# Side-chain substitutions at the interface of a nanobody and a cupredoxin domain

The target was a cupredoxin domain-containing protein from Bradyrhizobium: MAQHVVQMTPTPADRFDPKDIHVKSGDEIVWKNVEPAGGDQHTATSDDGTTFDTDYVDPGKSSSPVKIEGKPGTVIPYTCQVHPLHMKGTVTIDP

The starting binder was a nanobody (VHH) of 117 residues: QVQLAESGGGLVQPGGSLRLSCSASGGSITFHDYGWYRQAPGKQRELVASIVTTGKTITNYADSVKGRFTISRDNVEKRVYLEMNNLKPEDTAVYYCNARHRLRNYWGQGTQVTVSS

Folding the sequences together gives this model.
């Protein structure tokens, strides 16, 4: 089991970094909002609406760890619900 | 039990205007994340506009509607609006109100908007 960090970048970029992350089943991901104080909240919410949702992550804070489980080859697209048109990423489960 | 209801759809000529309304009733959930989606026949449902008020108010618009549509909310009446101006035939679709809370999505039944001569 490994823990990975994905950054939520500040406005105006509003992106996940890395955009597409590869993990193994059983690994954890933490999303870190690197906005300065007064910046935007962000979420990482799976597009299916059921696999994961970090809820709102405040500027300078990190999500609780999210455990990723599934079959190798699974791709989980997700979106920031504060910036839903352009702030998107994927989680891919490797062998 | 939360229910969303859309209203304000109809038939309008190109260049016309409509104002959609969405009300949330039932249950005790206060929503901070609303969206308007649309689905034309044979196409995937797409986000048109969203409004998030969990701090600052953040609005988002699809490129195809920027400058023509405005999303807003009434903090007191628990309503969300979509003001649609300069309507085009390609805006023809069923428009759905969406509200999100955690991993739960709530959807209305949809309201038809038809832009045609």
């Amino acid at each position: 089991m490994a823990q990975h960090v994905v950054q939520m970048t500040p406005t105006p970029a509003d992106r996940f970094d890395p955009k597409d992350i590869h993990v193994k089943s059983g690994d954890e991901i933490v999303w870190k909002n690197v906005e300065p104080a007064g910046g935007d909240q962000h979420t990482a919410t799976s597009d299916d609406g059921t696999t994961f949702d970090t809820d709102y992550v405040d500027p300078g804070k990190s999500s609780s760890p999210v455990k990723i489980e599934g079959k190798p080859g699974t791709v989980i697209p997700y979106t920031c619900q504060v910036h839903p048109l352009h702030m998107k990423g994927t989680v891919t489960i490797d062998p | 039990q939360v229910q969303l209801a859309e209203s304000g759809g109809g038939l309008v000529q190109p260049g016309g205007s409509l104002r959609l309304s969405c009300s949330a009733s039932g249950g005790s959930i206060t929503f901070h994340d609303y969206g308007w989606y649309r689905q034309a026949p044979g196409k995937q449902r797409e986000l048109v506009a969203s409004i998030v008020t969990t701090g600052k108010t953040i609005t988002n618009y699809a490129d195809s509607v920027k400058g023509r549509f405005t999303i807003s909310r009434d903090n007191v009446e628990k309503r969300v609006y979509l003001e649609m101006n300069n309507l085009k035939p390609e805006d023809t679709a069923v428009y759905y109100c969406n509200a999100r809370h955690r991993l739960r999505n709530y959807w209305g039944q949809g309201t038809q908007v038809t832009v045609s001569s």

The site lay mostly on target loops, comprising G38 to Q41, G49, T50, F52, D53, Y56 and Q81 to L85, with T45 and S46 in a strand. The nanobody met it through CDR2, CDR3 and the framework, where binder L47 rested on target P84 and L85, and binder N60 touched target P84 and hydrogen-bonded to the backbone of target V82.

All structures and binding changes were computed by a model, and none was measured. Each mutant was compared with the parent sequence, the best design up to that point. Numbering is sequential along each chain, not an antibody scheme, and residues belong to the binder unless marked as the target's.

## 1. S50M/L103K

S50 in CDR2 grazed target P84, while L103 in CDR3 lay against target G49, T50, F52 and D53. The mutant scored below the parent sequence, and the model could not place it reliably. Lysine may have suited the leucine's contact patch poorly, but the bulkier methionine could also have been responsible.

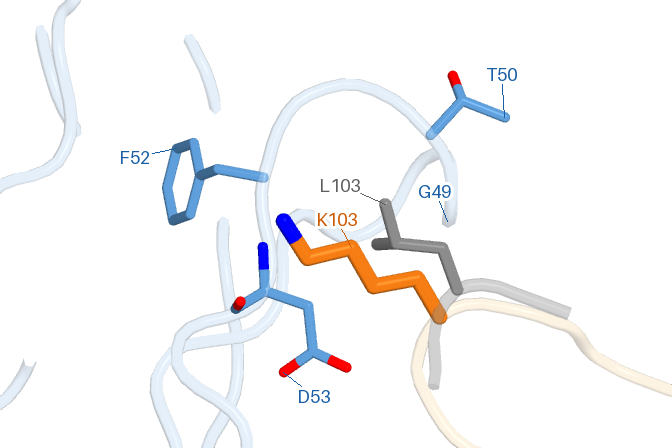
L103K, laid onto the earlier design's pose, by target G49, T50, F52 and D53, with the old side chain gray, the new one orange and target residues blue. Each close-up shows one of several predicted models, with close polar atoms joined by dashes; some don't hold up in repeat predictions, and the text doesn't count them.

## 2. T54Q/I58F

In CDR2, T54 hydrogen-bonded to target Q41 and leaned on target Y56, and I58 contacted target V82. The pair was predicted to diminish binding. No dependable pose emerged. Both substitutions replaced compact, β-branched side chains with larger ones, which may have crowded the loop.

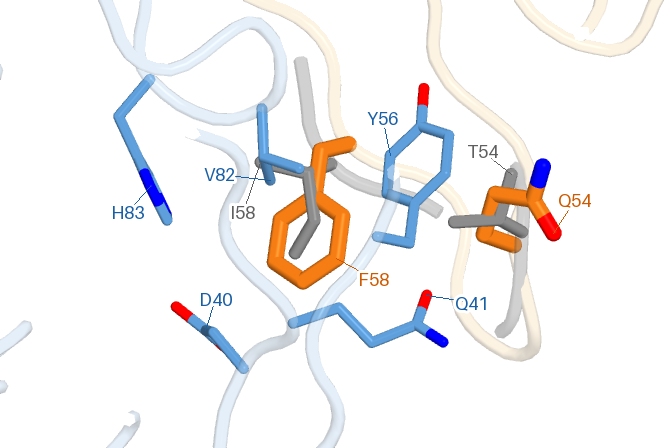
I58F and T54Q with target D40, Q41, Y56, V82 and H83.

## 3. G55T

G55 in CDR2 made only glancing contact with target Q41. With threonine there, the modelled interaction got stronger, and the mutant became the parent sequence. T55 itself still only brushed target Q41, but H32 now packed against target Y56, and K56 and I58 against target D40. Replacing a flexible glycine probably steadied the loop and seated other residues better.

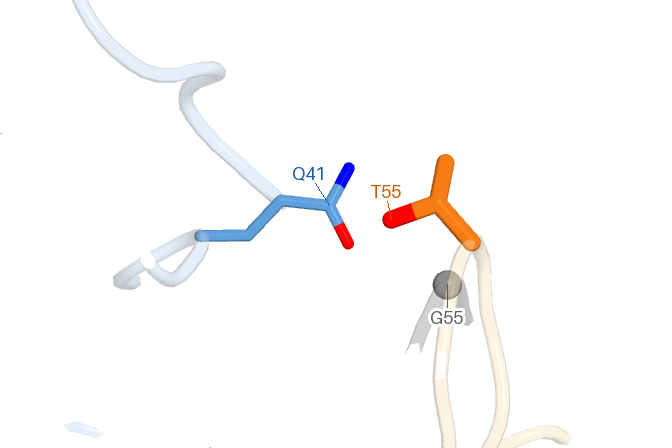
G55T beside target Q41.

## 4. I58N/L103M

I58 now touched target D40 and V82, and L103 covered target G49, T50, F52 and D53. By the model, this mutant was far less likely to bind, and its placement was uncertain. Asparagine put a polar amide where a hydrocarbon had met valine, and methionine lacked leucine's branched shape. Either could have loosened the packing.

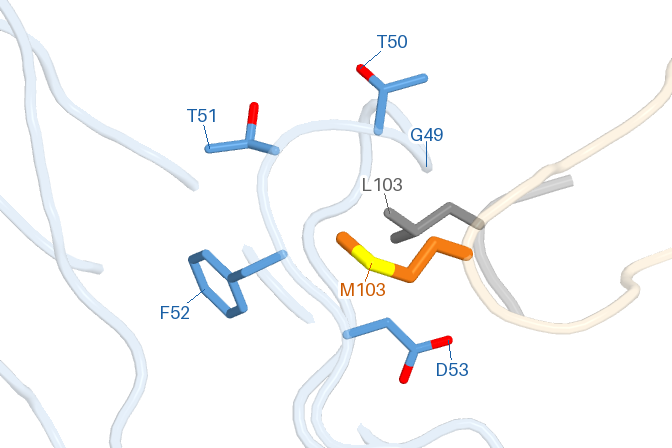
L103M with target G49, T50, T51, F52 and D53.

## 5. T55G/R100Y/R102E

T55 lay at the edge of target Q41. In CDR3, R100 packed against and hydrogen-bonded to target Q81, and R102 formed a salt bridge with target D55. The calculation strongly disfavored the mutant and found no convincing pose. Restoring glycine undid the earlier gain, while glutamate near target D55 and a rigid ring at position 100 may have added to the cost.

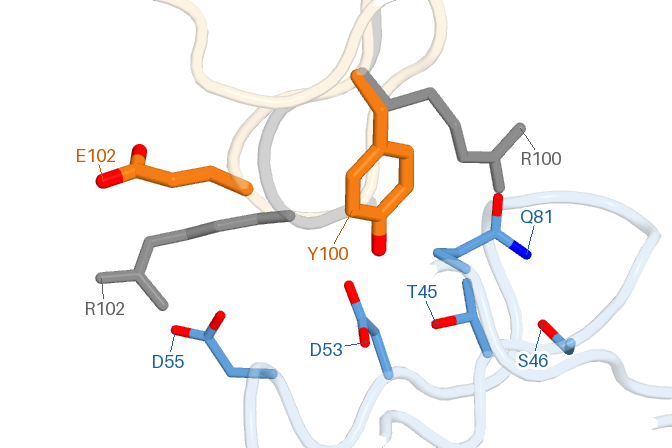
R100Y and R102E, laid onto the earlier design's pose, with target T45, S46, D53, D55 and Q81.

## 6. V52A

V52 in CDR2 contacted both target Y56 and target V82. Shortening it to alanine weakened the modelled interaction. The pose was poorly defined, but the two lost methyl groups had plausibly filled space against this hydrophobic patch.

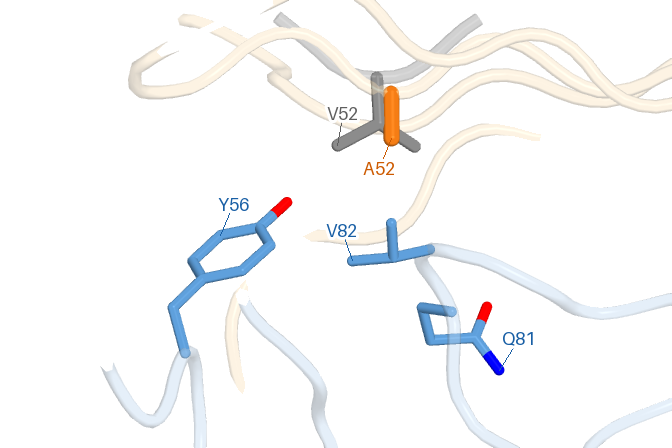
V52A with target Y56, Q81 and V82.

## 7. T30G

T30 in CDR1 had no persistent contact with the target. The mutant scored about level with the parent sequence, which was retained. Glycine made no lasting contact either, consistent with a position outside the interface.

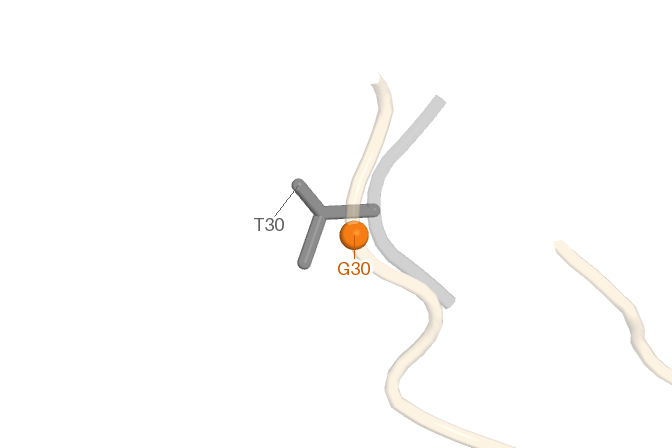
T30G, with no target residue close enough to be drawn.

## 8. K56Y

K56 in CDR2 packed against target D40, formed a salt bridge with it and hydrogen-bonded to the backbone of target G38. Tyrosine was predicted to diminish binding sharply. Although no trustworthy pose was obtained, this lone substitution suggested that the acidic loop suited a flexible, positively charged side chain much better than a neutral ring.

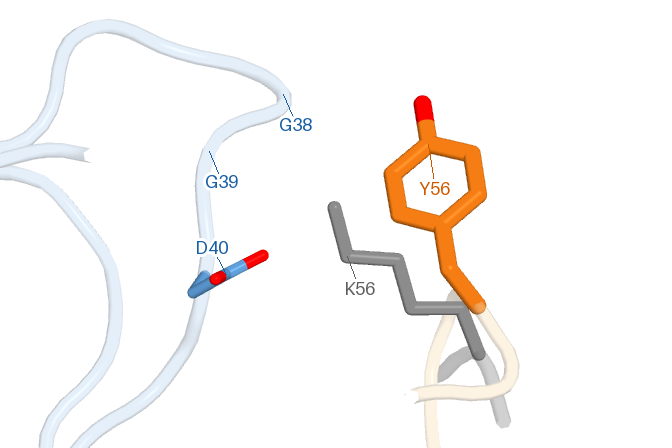
K56Y with target G38, G39 and D40.

## 9. I58V/H101E/R102G

I58 rested on target D40 and V82. In CDR3, H101 had no stable contact, and R102 was paired with target D55. The calculation favored this mutant, and all three substitutions were carried forward.

V58 kept its contact with target V82, though neither it nor K56 now packed against target D40. G102 merely skimmed target T45 and D53, and E101 brought a like charge close to target D55. These contacts did not explain the gain. Glycine may have let CDR3 settle more comfortably, but its effect was not isolated.

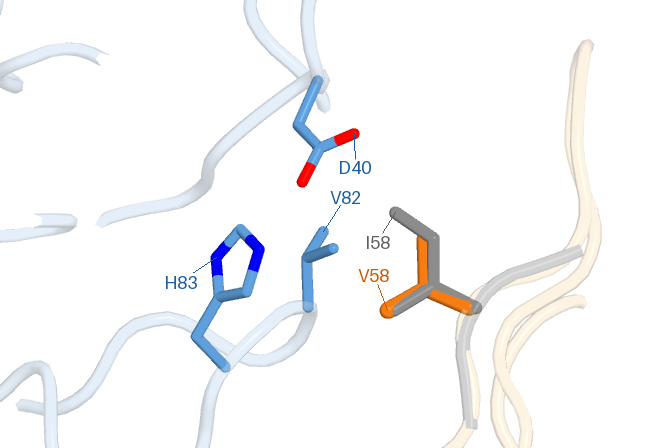
I58V with target D40, V82 and H83.

## 10. V52P/T54I

V52 lay against target Y56 and V82, and T54 touched target Y56 and hydrogen-bonded to target Q41. The mutant scored far below the parent sequence and could not be positioned with confidence. Isoleucine lacked threonine's hydrogen-bonding hydroxyl, and proline may have distorted the CDR2 backbone.

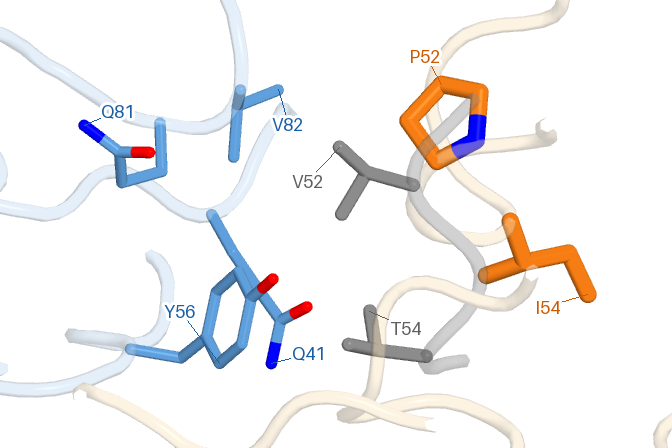
V52P and T54I with target Q41, Y56, Q81 and V82.

## 11. H32K

H32 in CDR1 packed against target Y56. The lysine mutant was less likely to bind, by the model. K32 still reached the tyrosine, so the difference may have lain in the quality of the contact, with a flat imidazole fitting the aromatic ring better than a flexible chain.

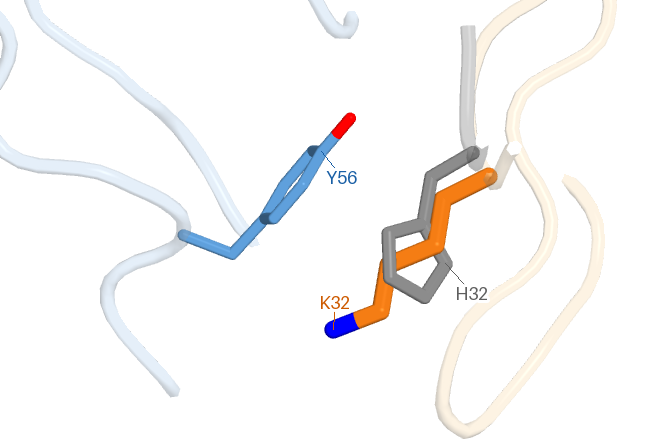
H32K beside target Y56.

## 12. D33V/R100K

D33 in CDR1 lightly touched target Y56 and Q81, and R100 lay against target Q81. Together the substitutions were predicted to boost binding, and the mutant became the parent sequence.

V33 and K100 made much the same contacts as their predecessors. However, the backbone of G102 gained a hydrogen bond to target Q81, while V52 lost its packing on target Y56. The slimmer lysine may have let CDR3 approach more closely, or removing a partly buried charge at position 33 may have helped.

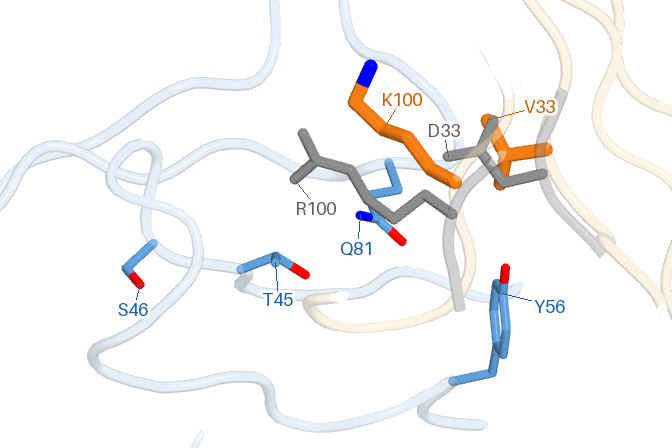
R100K and D33V with target T45, S46, Y56 and Q81.

## 13. G102F

G102 in CDR3 engaged target Q81 through a backbone hydrogen bond. With phenylalanine, the modelled interaction got much weaker. F102 kept that bond and added packing against target D53, D55 and Y56, so more contact did not mean a better design. The ring may have shielded the aspartates from water without compensation, or the loop may have needed glycine's freedom.

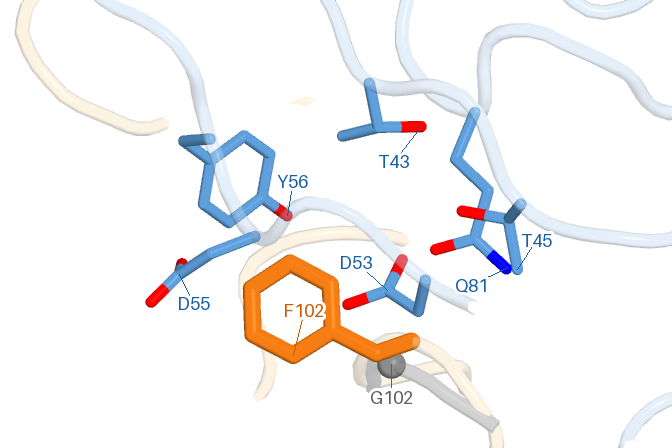
G102F with target T43, T45, D53, D55, Y56 and Q81.

## 14. V52I

V52 now packed only against target V82. The isoleucine mutant scored below the parent sequence, although it preserved that contact. Given that alanine had also been disfavored, the position appeared to be sized for valine, with little room for an extra carbon.

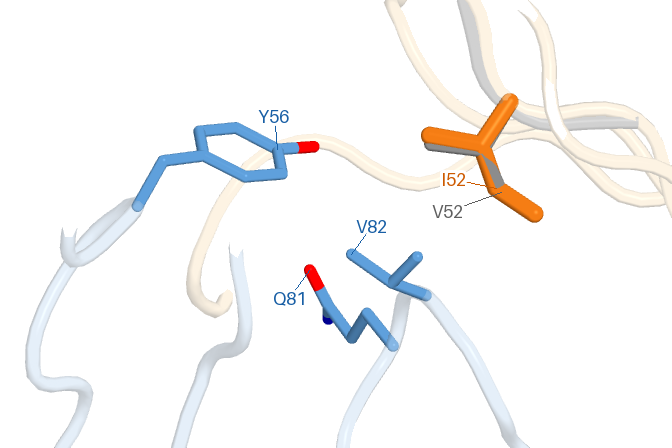
V52I with target Y56, Q81 and V82.

## 15. V58L/G102R/L103F

V58 contacted target V82, the G102 backbone bonded to target Q81, and L103 lay on target G49, T50 and D53. This combination was heavily disfavored by the calculation.

L58 only grazed target D40, V82 and H83. R102 regained the salt bridge with target D55 but lost the backbone bond, and F103 packed against target T50, F52 and D53 instead. The salt bridge apparently could not offset the altered fit of these larger side chains.

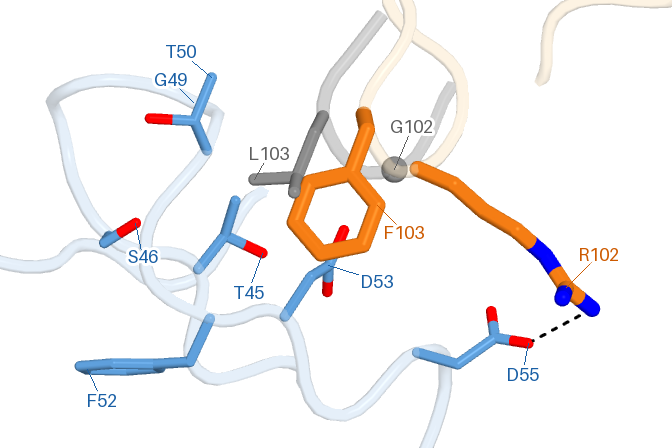
L103F and G102R with target T45, S46, G49, T50, F52, D53 and D55.

## 16. S50G/L103R

S50 brushed target P84, and L103 rested on target G49, T50 and D53. The model rated the mutant much less likely to bind. G50 had no lasting contact, and R103 scarcely reached target G49 and T50. K100 and G102 both lost their hold on target Q81, suggesting that leucine had helped anchor CDR3, although S50G may have contributed.

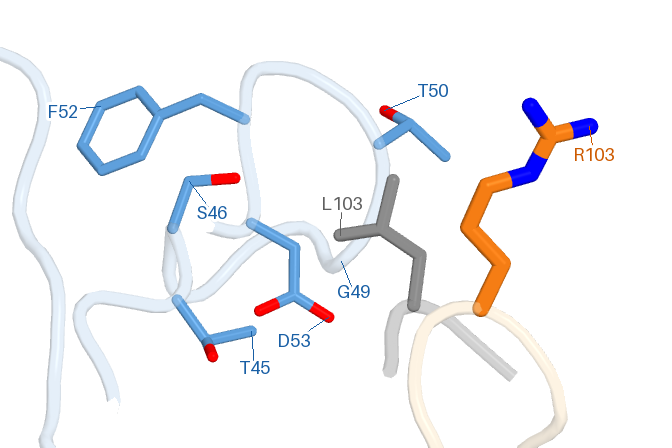
L103R with target T45, S46, G49, T50, F52 and D53.

## 17. K100T/G102N

Both residues engaged target Q81, K100 by packing and G102 through its backbone. The substitutions were predicted to reduce binding greatly. N102 kept the backbone bond and added hydrogen bonds to target D53 and D55, whereas the short T100 hardly reached target Q81. The new bonds, which would compete with water, seemingly did not repay the lost packing or the loss of glycine.

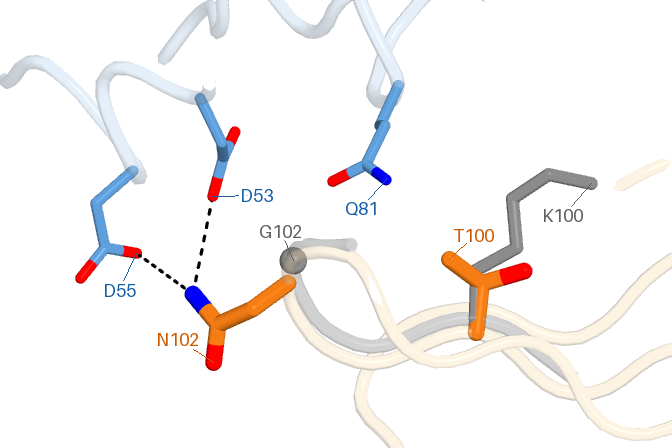
G102N and K100T with target D53, D55 and Q81.

## 18. T54G/K100R

T54 hydrogen-bonded to target Q41 and touched target Y56, while K100 packed against target Q81. The mutant scored far below the parent sequence.

G54 retained only faint contact with either partner, though T55 now packed against target Q41 and bonded to it through the backbone, and V52 regained target Y56. R100 hydrogen-bonded to target Q81, but the G102 backbone bond disappeared. These rearrangements were probably poor replacements for the interactions given up.

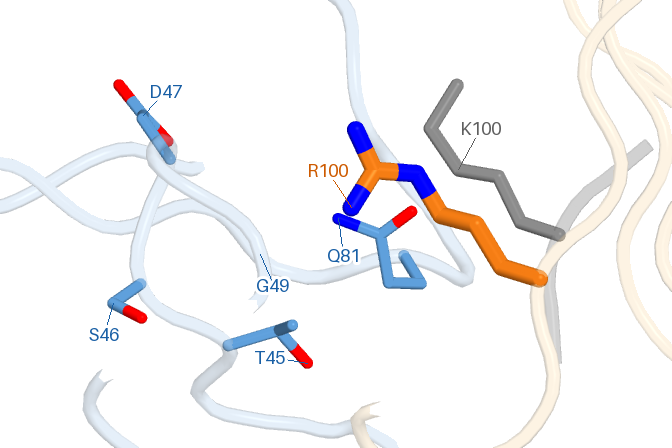
K100R with target T45, S46, D47, G49 and Q81.

## 19. T55V

T55 made only marginal contact with target Q41. Valine left predicted binding essentially unchanged, and threonine was kept. V55 touched target Q41 just as lightly, suggesting that the shared β-branched shape mattered more than the hydroxyl.

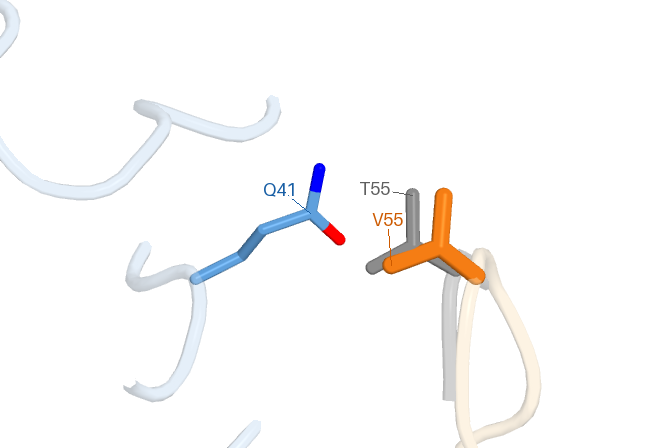
T55V beside target Q41.

## The resulting design and the preferences of the target

The best design was the mutant from section 12, carrying D33V/G55T/I58V/R100K/H101E/R102G: QVQLAESGGGLVQPGGSLRLSCSASGGSITFHVYGWYRQAPGKQRELVASIVTTTKTVTNYADSVKGRFTISRDNVEKRVYLEMNNLKPEDTAVYYCNAKEGLRNYWGQGTQVTVSS

It scored far above the starting nanobody, and its predicted interface was moderately confident.

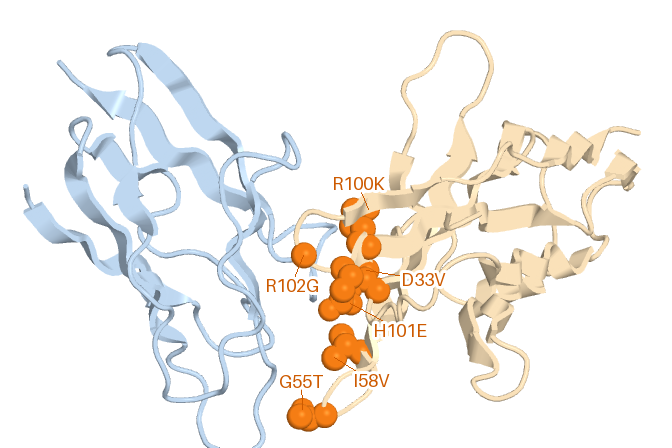
The whole final complex, with the target pale blue, the binder pale orange and side chains that differ from the start shown as orange spheres.

In CDR2, the predictions favored a positively charged K56 at target D40 and the G38 backbone, valine at position 52 against target V82, and a β-branched residue at position 55. In CDR1, they preferred histidine to lysine against target Y56. The best design also used T54 to bond to target Q41 and V58 to cover target V82, although neither position was varied alone. Framework L47 and N60, which held target V82, P84 and L85 between them, were never varied.

In CDR3, the favored arrangement placed K100 against target Q81, the G102 backbone in a hydrogen bond with that same glutamine, and L103 over target G49, T50 and D53. Support for K100 and L103 came only from combined substitutions.

The predictions argued against an aromatic ring at position 56 or 102, a smaller or larger side chain at position 52, and combinations that replaced T54 or L103. Extra contacts from position 102 to target D53 and D55 did not rescue any mutant. Overall, the model favored compact, closely fitting side chains around target Y56 and V82, a positive charge at target D40, and a glycine that let the CDR3 backbone reach target Q81.